How do you get a small helical protein to hold a surface where greasy side chains sit right beside charged ones? The binder has to bury the first kind without stranding the second away from water. Here the target is a PemK-like protein from Bifidobacteriaceae, and the binder is a 63-residue minibinder with two helices. Every structure and every effect on binding below comes from computation, with no experiment behind it.

Target: MANNHDIPELMPVPEQLHVFDVYRMQVRFDDDPTKSRNHYVAAIVIQADDDGGVAVKLTSNPTWHRAGDVQLPEYEHAGLIHLTTARCAQLVRFLRSDLQGFTGRLSRNDAIRVANAVGEVKPEEQVWL

Starting binder: MRFDDDEEEIENYIEILRIFIQMILALIEEGVDPSELKILIKQLKKSMERLDEFLEERERRER

The two are predicted to dock like this:
């Protein structure tokens, strides 16, 4: 059983941000927006001049009752160390200044999984955190 | 009258379109086969149609 004290190696945020990069940042709770916790996120939009974007929240201990959840079997390619689920209905707007670090980029196959899951989320199922 | 709620809704539709477009472009840059993009392209088209329907409804309401 893996030790929960291990964390991914966190690299500096790159000058160029890319879609499907995985970053660490604080993300607000969906049921209490006055609280936040650090999460890894996968970028799905990068703004001009690499000054921000949109990402989906990642988690290692999901319950499988949310629309838009997809497992990422190749999470290690992105520099993550636990089996990871992307919560593709939970969208996060970020500024570059919100980003604490960078772990890697989703593999081609996991990027396709995230993209398809985002595409299948109905508008009424989306939550902006 | 200004339609502030309509403007917010239009901005939401545009954001969804941007999401699909940027993901599709990133996958193309990764060399993903076009057959793997059919679902995303279909959803992009549906999102464009929803925006069109919203704009048609807004225009009809104004008459």
């Amino acid at each position: 059983m893996a030790n929960n004290h291990d964390i991914p190696e966190l690299m500096p945020v790159p000058e160029q941000l890319h879609v499907f990069d995985v970053y660490r940042m604080q993300v607000r709770f969906d049921d209490d927006p006055t609280k936040s916790r650090n999460h890894y996120v996968a970028a799905i939009v990068i703004q001009a001049d690499d000054d921000g974007g949109v990402a989906v929240k990642l988690t290692s201990n999901p319950t499988w009752h949310r629309a838009g959840d997809v497992q990422l079997p190749e999470y290690e390619h992105a520099g993550l160390i636990h089996l990871t689920t992307a919560r593709c209905a939970q969208l996060v707007r970020f500024l570059r200044s919100d980003l604490q670090g960078f772990t890697g980029r989703l593999s081609r196959n996991d990027a396709i999984r995230v993209a398809n899951a985002v595409g299948e989320v109905k508008p009424e199922e989306q939550v902006w955190l | 009258m200004r339609f502030d709620d309509d403007e917010e809704e239009i901005e939401n539709y545009i954001e969804i379109l941007r999401i699909f477009i940027q993901m599709i472009l990133a996958l193309i840059e990764e060399g993903v086969d076009p057959s793997e993009l059919k679902i995303l392209i279909k959803q992009l088209k549906k999102s464009m149609e929803r925006l069109d329907e919203f704009l048609e409804e807004r225009e009809r309401r104004e008459r």

All swaps are in the binder, and target residues are labelled as such. Each step is made on, and compared with, the best design so far, which I call the reference.

Step 1 is p.Tyr13Lys+p.Met23Ile+p.Glu30Gln, all in the first helix. Tyr13 has no consistent contact, Met23 rests against target Phe20, Ile44, Ala115 and Val118, and Glu30 forms a salt bridge with target Arg105. Under these swaps, predicted binding is far worse. The model cannot place the binder reliably, so no single swap can be blamed.

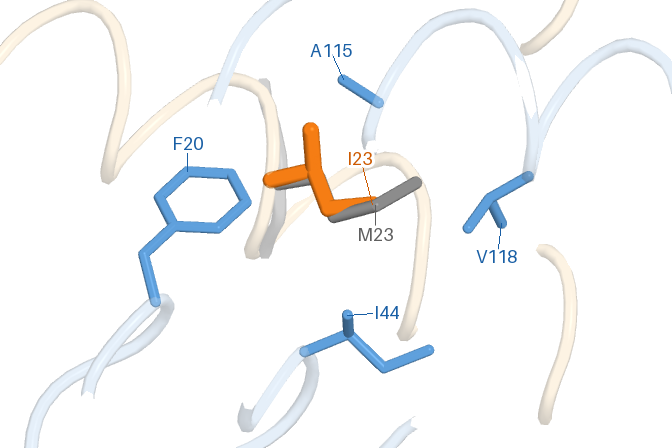
Here p.Met23Ile is shown with target Phe20, Ile44, Ala115 and Val118, with the old side chain gray, the new one orange and target residues blue. Only one of the repeated predictions is pictured each time, with dashes for its possible hydrogen bonds; a bond that most other predictions lack is treated as absent in the text.

Step 2, p.Met23Ile+p.Glu30Gln, changes the same hydrophobic contact and salt bridge while leaving Tyr13 alone. Per the model, this probably lowers affinity sharply, again with no dependable pose. So the Tyr13 swap is not needed for the drop. Reshaping one contact while neutralizing another may be too much for this reference.

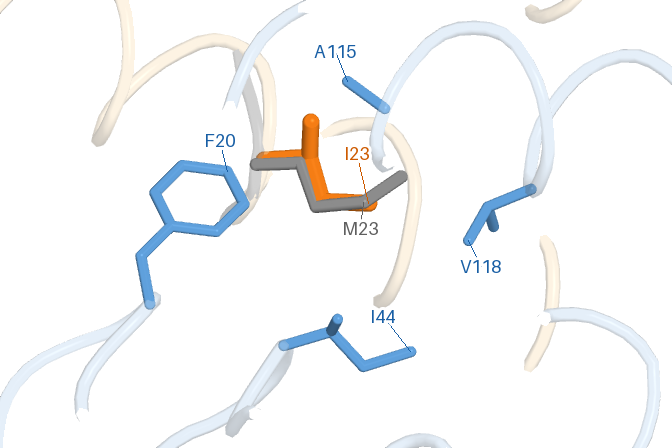
Position 23 under p.Met23Ile, with target Phe20, Ile44, Ala115 and Val118.

Step 3 is p.Phe20Tyr+p.Glu30Gln. Binder Phe20 lies against target Gly119, and Glu30 pairs with target Arg105. The predicted effect is about neutral. Tyr20 keeps the glycine contact, while Gln30 only grazes its neighbors. Either the salt bridge is dispensable here or the tyrosine offsets its loss.

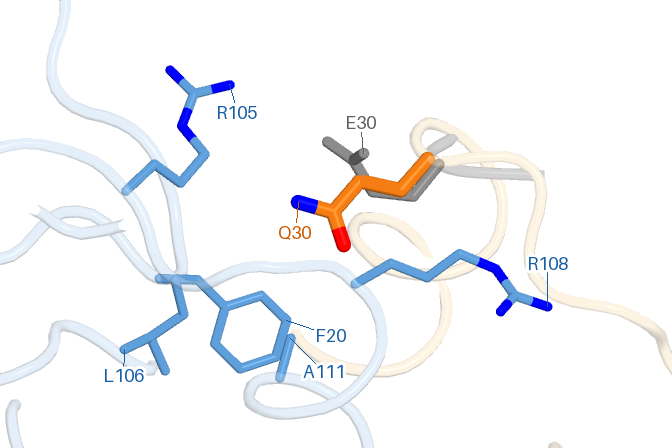
The p.Glu30Gln site, with target Phe20, Arg105, Leu106, Arg108 and Ala111.

Step 4 is p.Leu27Tyr+p.Glu36Trp+p.Ile39Phe. Leu27, in the first helix, nestles against target Phe20, Ala111 and Ile112. In the second helix, Glu36 brushes target Ile112, and Ile39 brushes target Asn116 and Glu120. With these swaps, computed binding is far worse, and the placement is uncertain. Three aromatic rings may be more than the space allows.

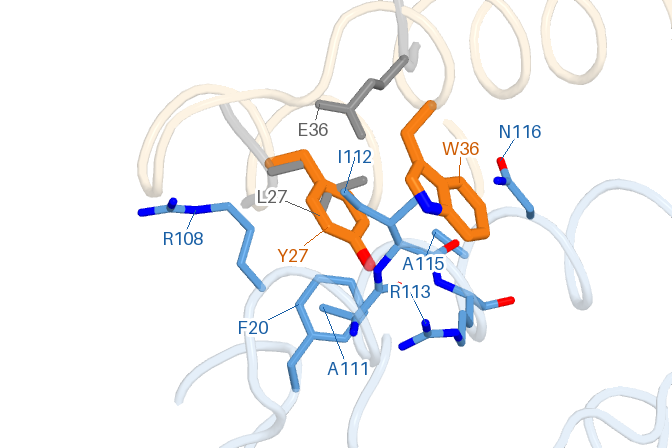
The variant laid onto the earlier pose, showing p.Glu36Trp and p.Leu27Tyr near target Phe20, Arg108, Ile112 and Asn116.

Step 5 is p.Glu15Asp+p.Leu27Ile+p.Arg50Glu. Glu15 leans on target Trp128, Leu27 occupies its hydrophobic patch, and Arg50 skims target Pro123. The model expects affinity to fall steeply and finds no convincing arrangement. Isoleucine branches closer to the backbone than leucine and may fit differently, but the other swaps confound that reading.

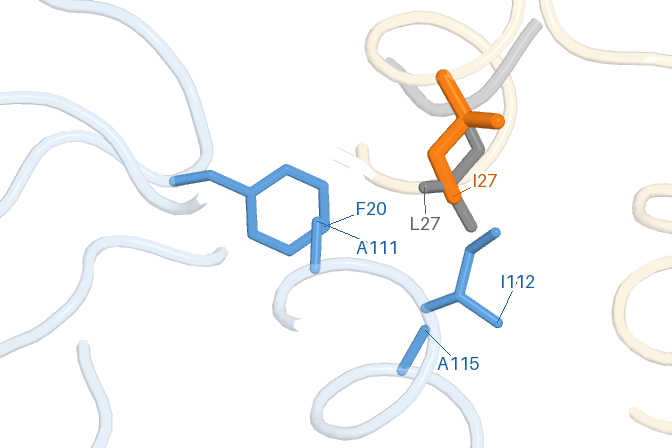
A view of p.Leu27Ile with target Phe20, Ala111, Ile112 and Ala115.

Step 6, p.Asn12Gly+p.Ile16Leu, changes two first-helix residues without persistent target contacts. The computed effect on binding is roughly neutral. Gly12 stays out of contact and Leu16 just reaches target Gln126, so the interface probably changes little.

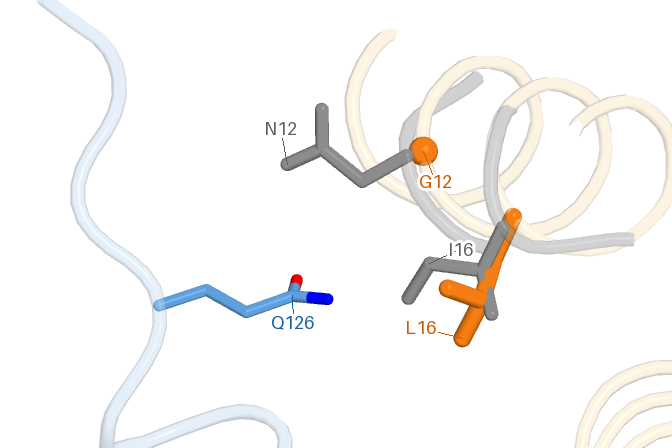
The swaps p.Ile16Leu and p.Asn12Gly, with target Gln126.

Step 7 is p.Phe20Tyr+p.Gln22Ser. Binder Phe20 touches target Gly119, while Gln22 touches target Val45 and hydrogen-bonds to the backbone of target Ile46. Under this pair, predicted binding is better, and it becomes the reference. Tyr20 adds contact with target Val118 and a hydrogen bond to the backbone of target Gly119. Ser22 stays against target Val45 but bonds to the backbone of target Ile44. A short hydroxyl side chain plausibly lets the helix sit close to that strand, though the credit belongs to the pair.

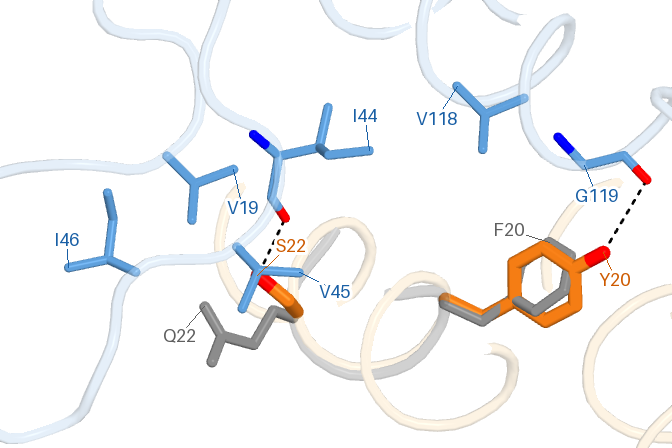
The swaps p.Gln22Ser and p.Phe20Tyr, with target Ile44, Val45, Ile46, Val118 and Gly119.

Step 8 is p.Glu15Asp+p.Tyr20Asp+p.Glu36Leu. In the new reference, Glu15 pairs with target Arg93 and touches target Trp128, Tyr20 covers target Val118 and Gly119, and Glu36 pairs with target Arg108. Per the model, affinity probably drops. Asp15 keeps both partners, but Asp20 loses contact and Leu36 cannot form a salt bridge. Binder Asn12 and Ile19 gain contacts while Ala26 and Leu27 shed some, suggesting that the helix shifts.

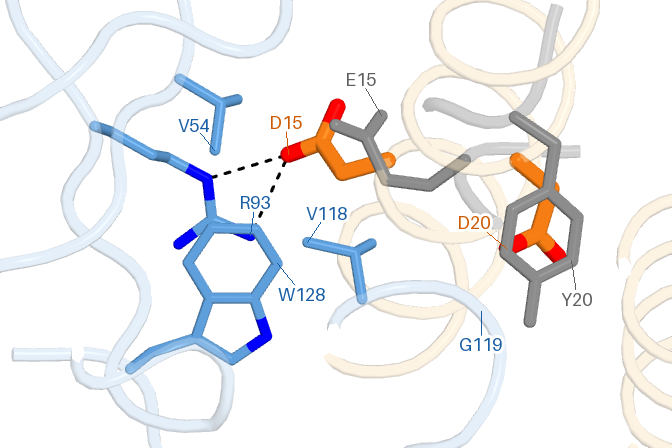
The swaps p.Glu15Asp and p.Tyr20Asp, with target Arg93, Val118, Gly119 and Trp128.

Step 9, p.Met23Tyr+p.Leu27Val, changes both residues that flank target Phe20 in the hydrophobic center. The predicted effect is strongly unfavorable, with no reliable complex. Tyrosine may crowd one spot while valine underfills the other.

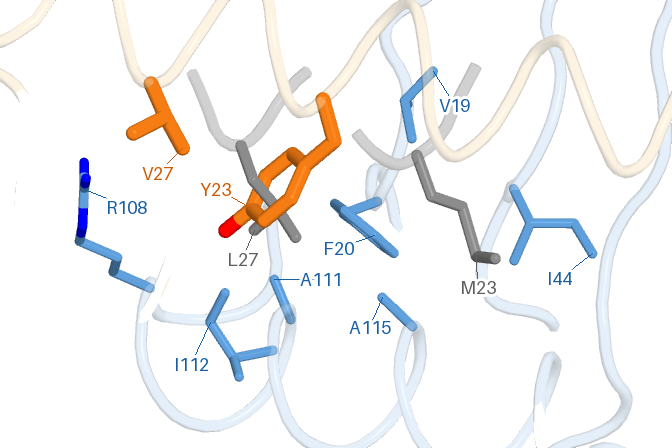
The swaps p.Met23Tyr and p.Leu27Val, with target Phe20, Ile44, Ala111, Ile112 and Ala115.

Step 10 is p.Glu15Trp+p.Ser22Leu, replacing the partners of target Arg93 and the target Ile44 backbone. With this pair, modelled binding is far worse. Trp15 lies against target Val54 and Trp128, and Leu22 against target Val45, but both polar links are gone. Extra hydrophobic bulk apparently does not compensate.

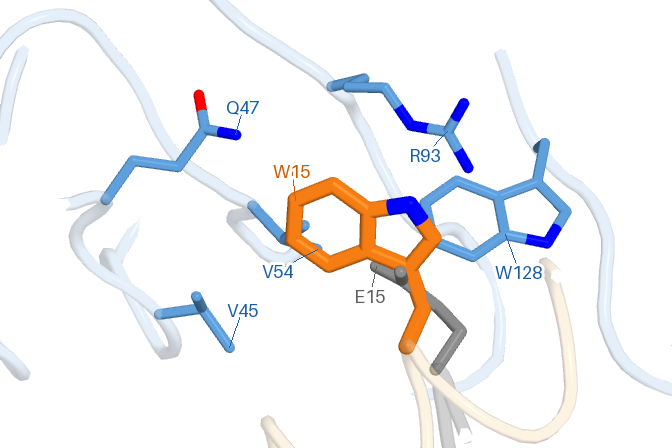
A view of p.Glu15Trp with target Val54, Arg93 and Trp128.

Step 11 is p.Ser22Asp+p.Leu27Ala+p.Gln43Asn. Ser22 bonds to the target strand, Leu27 fills its patch, and second-helix Gln43 touches target Gly119. The model predicts a large loss of affinity and settles on no clear pose. Plausibly, alanine leaves a cavity and aspartate brings charge into hydrophobic surroundings.

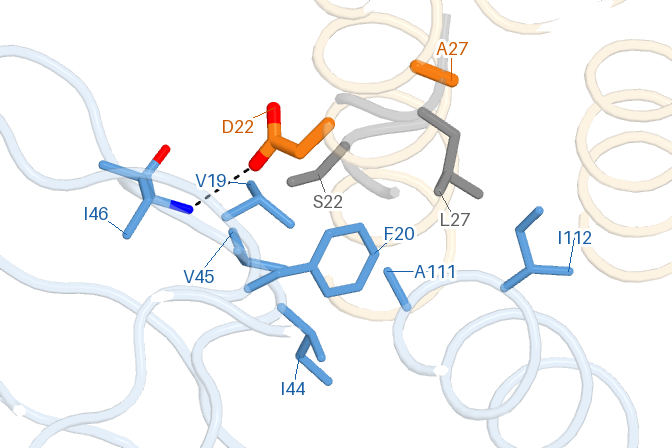
The swaps p.Ser22Asp and p.Leu27Ala, with target Phe20, Ile44, Val45, Ala111 and Ile112.

Step 12 is p.Ser22Phe+p.Asp33Tyr. Ser22 holds the target Ile44 backbone, and Asp33, in the connecting loop, grazes target Arg108. The computed effect is unfavorable. Phe22 spreads over target Val19, Val45 and Ile46 but cannot make the hydrogen bond, and Tyr33 finds no lasting partner. That bond may be worth more than the added surface.

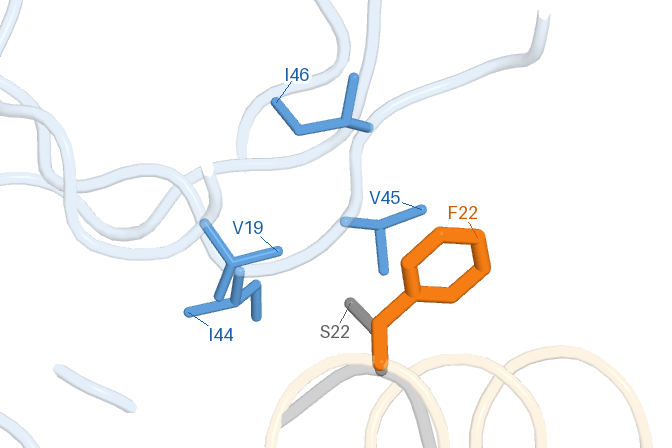
A view of p.Ser22Phe with target Val19, Ile44, Val45 and Ile46.

Step 13 is p.Ser22Glu+p.Val32Gln+p.Glu36Ser. Ser22 sits on the target strand, loop residue Val32 touches target Arg108 and Ile112, and Glu36 pairs with that arginine. Under these swaps, predicted binding is far worse, and the pose is unresolved. An acid at 22, a polar residue at 32 and the removed charge at 36 could each contribute.

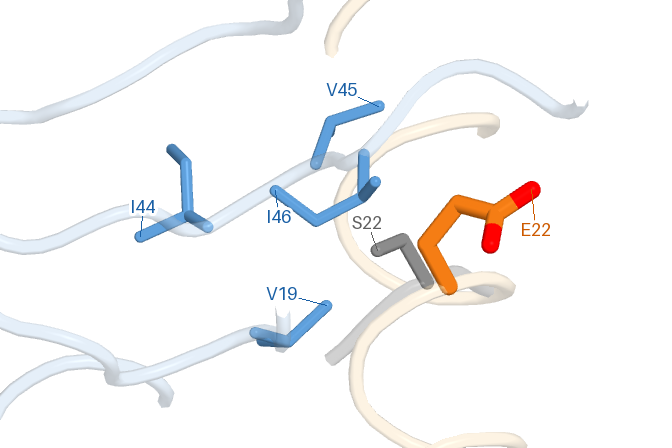
A view of p.Ser22Glu with target Val19, Ile44, Val45 and Ile46.

Step 14 is p.Glu15Thr+p.Ile16Leu+p.Met23Ile. Glu15 contacts target Arg93 and Trp128, Ile16 now touches target Pro123, and Met23 sits in the hydrophobic center. Per the model, this probably boosts affinity, and the variant becomes the reference. Thr15 keeps only target Trp128, Leu16 adds target Gln126, and Ile23 keeps target Ile44, Ala115 and Val118.

Binder Ile39 and Leu40 gain contacts around target Gly119, while Tyr20 leaves that glycine and Glu30 loses its salt bridge. My inference is that the binder reseats with its second helix closer. Ile23 also appears in steps 1 and 2, so its value probably depends on the accompanying residues.

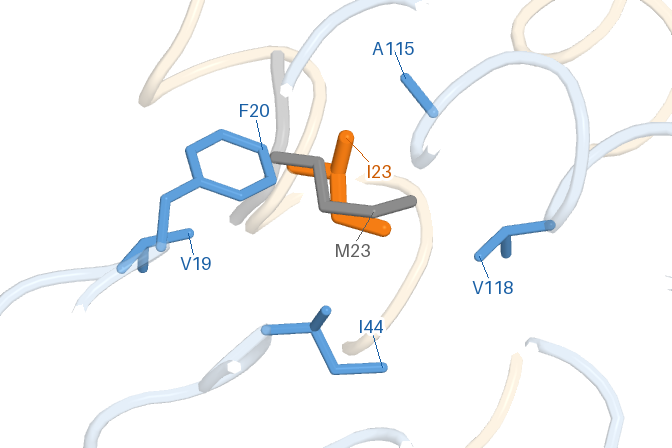
The p.Met23Ile site, with target Phe20, Ile44, Ala115 and Val118.

Step 15 is p.Glu30Gln+p.Pro34Ser. Glu30 now only skims target Arg105 and Arg108, and Pro34 starts the second helix without a stable target contact. The predicted effect is strongly unfavorable. Gln30 makes glancing contacts and Ser34 no steady ones, while binder Leu40 loses target Val118 and Gly119, and Gln43 loses its bond to the backbone of target Val121. Proline may help position that helix, though every variant combining Ile23 with Gln30 also fares badly.

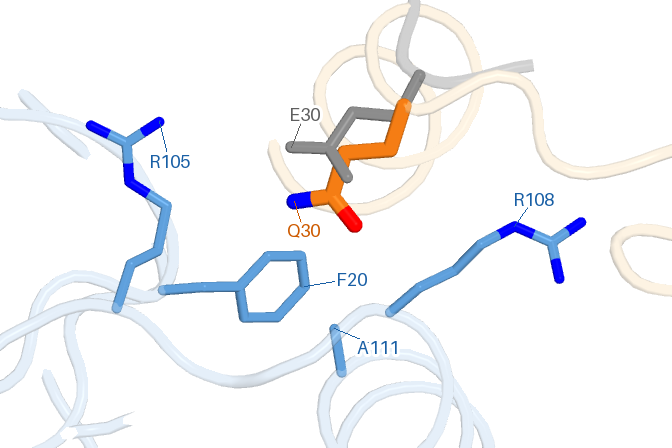
The p.Glu30Gln site, with target Phe20, Arg105, Arg108 and Ala111.

Step 16 is p.Glu36Asp+p.Glu56Ala, both in the second helix. Glu36 brushes target Ile112 and Asn116, and Glu56 has no regular partner. With this pair, computed binding is worse. Asp36 settles against target Ile112 and Ala56 stays clear, but binder Leu27, Ile39 and Leu40 each lose a contact. Aspartate favors helices less than glutamate, which might disturb the seating.

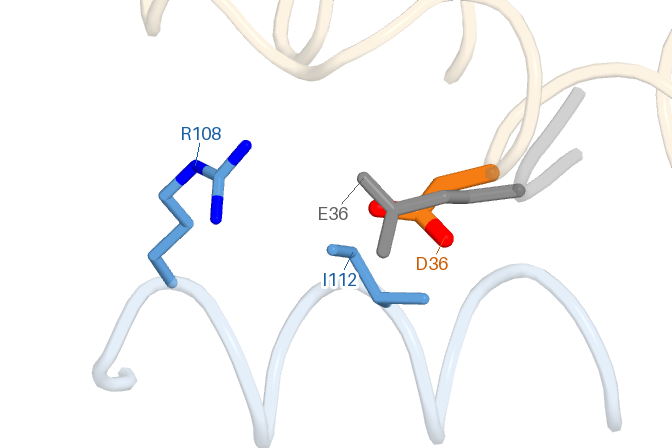
A view of p.Glu36Asp with target Arg108 and Ile112.

Step 17, p.Glu36Asp+p.Lys46Glu, changes the same lightly engaged glutamate and a second-helix lysine with no sustained contact. The model expects affinity to fall sharply. Asp36 again meets target Ile112 and Glu46 stays unengaged, while binder Arg18 loses target Val45, and Ile39 loses target Asn116 and Glu120. Asp36 is a shared suspect, but the contacts do not explain the larger drop.

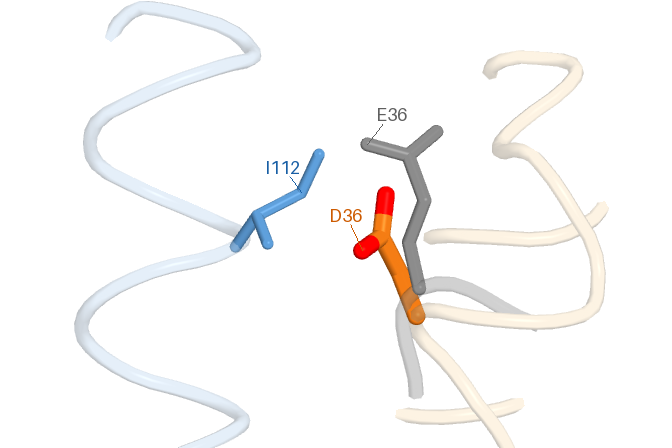
A view of p.Glu36Asp with target Ile112.

The overall best is the step 14 design, carrying p.Glu15Thr+p.Ile16Leu+p.Phe20Tyr+p.Gln22Ser+p.Met23Ile. It is predicted to bind far better than the start, with a confidently modelled interface.

Final binder: MRFDDDEEEIENYITLLRIYISIILALIEEGVDPSELKILIKQLKKSMERLDEFLEERERRER

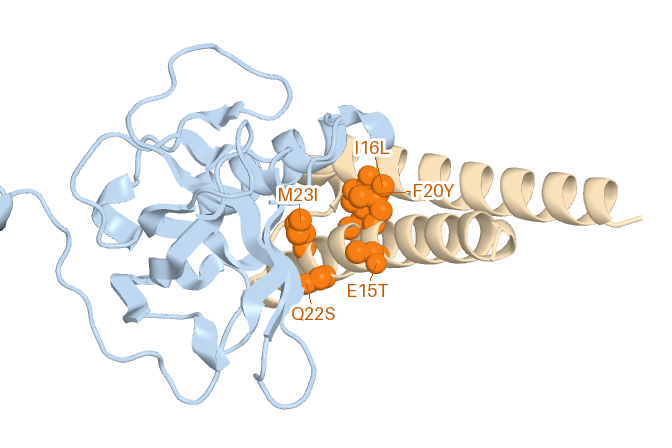
The whole final complex, with the target pale blue, the binder pale orange and side chains that differ from the start as orange spheres.

So what does this target want? The predictions favor aliphatic side chains in the center: binder Ile19 and Ile23 on the patch around target Ile44, Leu27 against target Phe20, Ala111 and Ile112, and Val32 beside target Arg108 and Ile112. They favor a small hydrogen-bonding residue at binder position 22 for the target strand, an aromatic at 20 near target Val118, and Thr15 and Leu16 along the target's tail. In the second helix, Ile39 and Leu40 cover the area around target Gly119, while Gln43 bonds to the target backbone.

Salt bridges appear negotiable, since the best design gives up those to target Arg93 and Arg105. The predictions disfavor variants that replace Leu27, put bulk or an acid at 22, put aspartate at 20 or 36, put tyrosine at 23, or combine Ile23 with Gln30. Each of those swaps comes with others, so treat them as warnings about combinations that still need separating.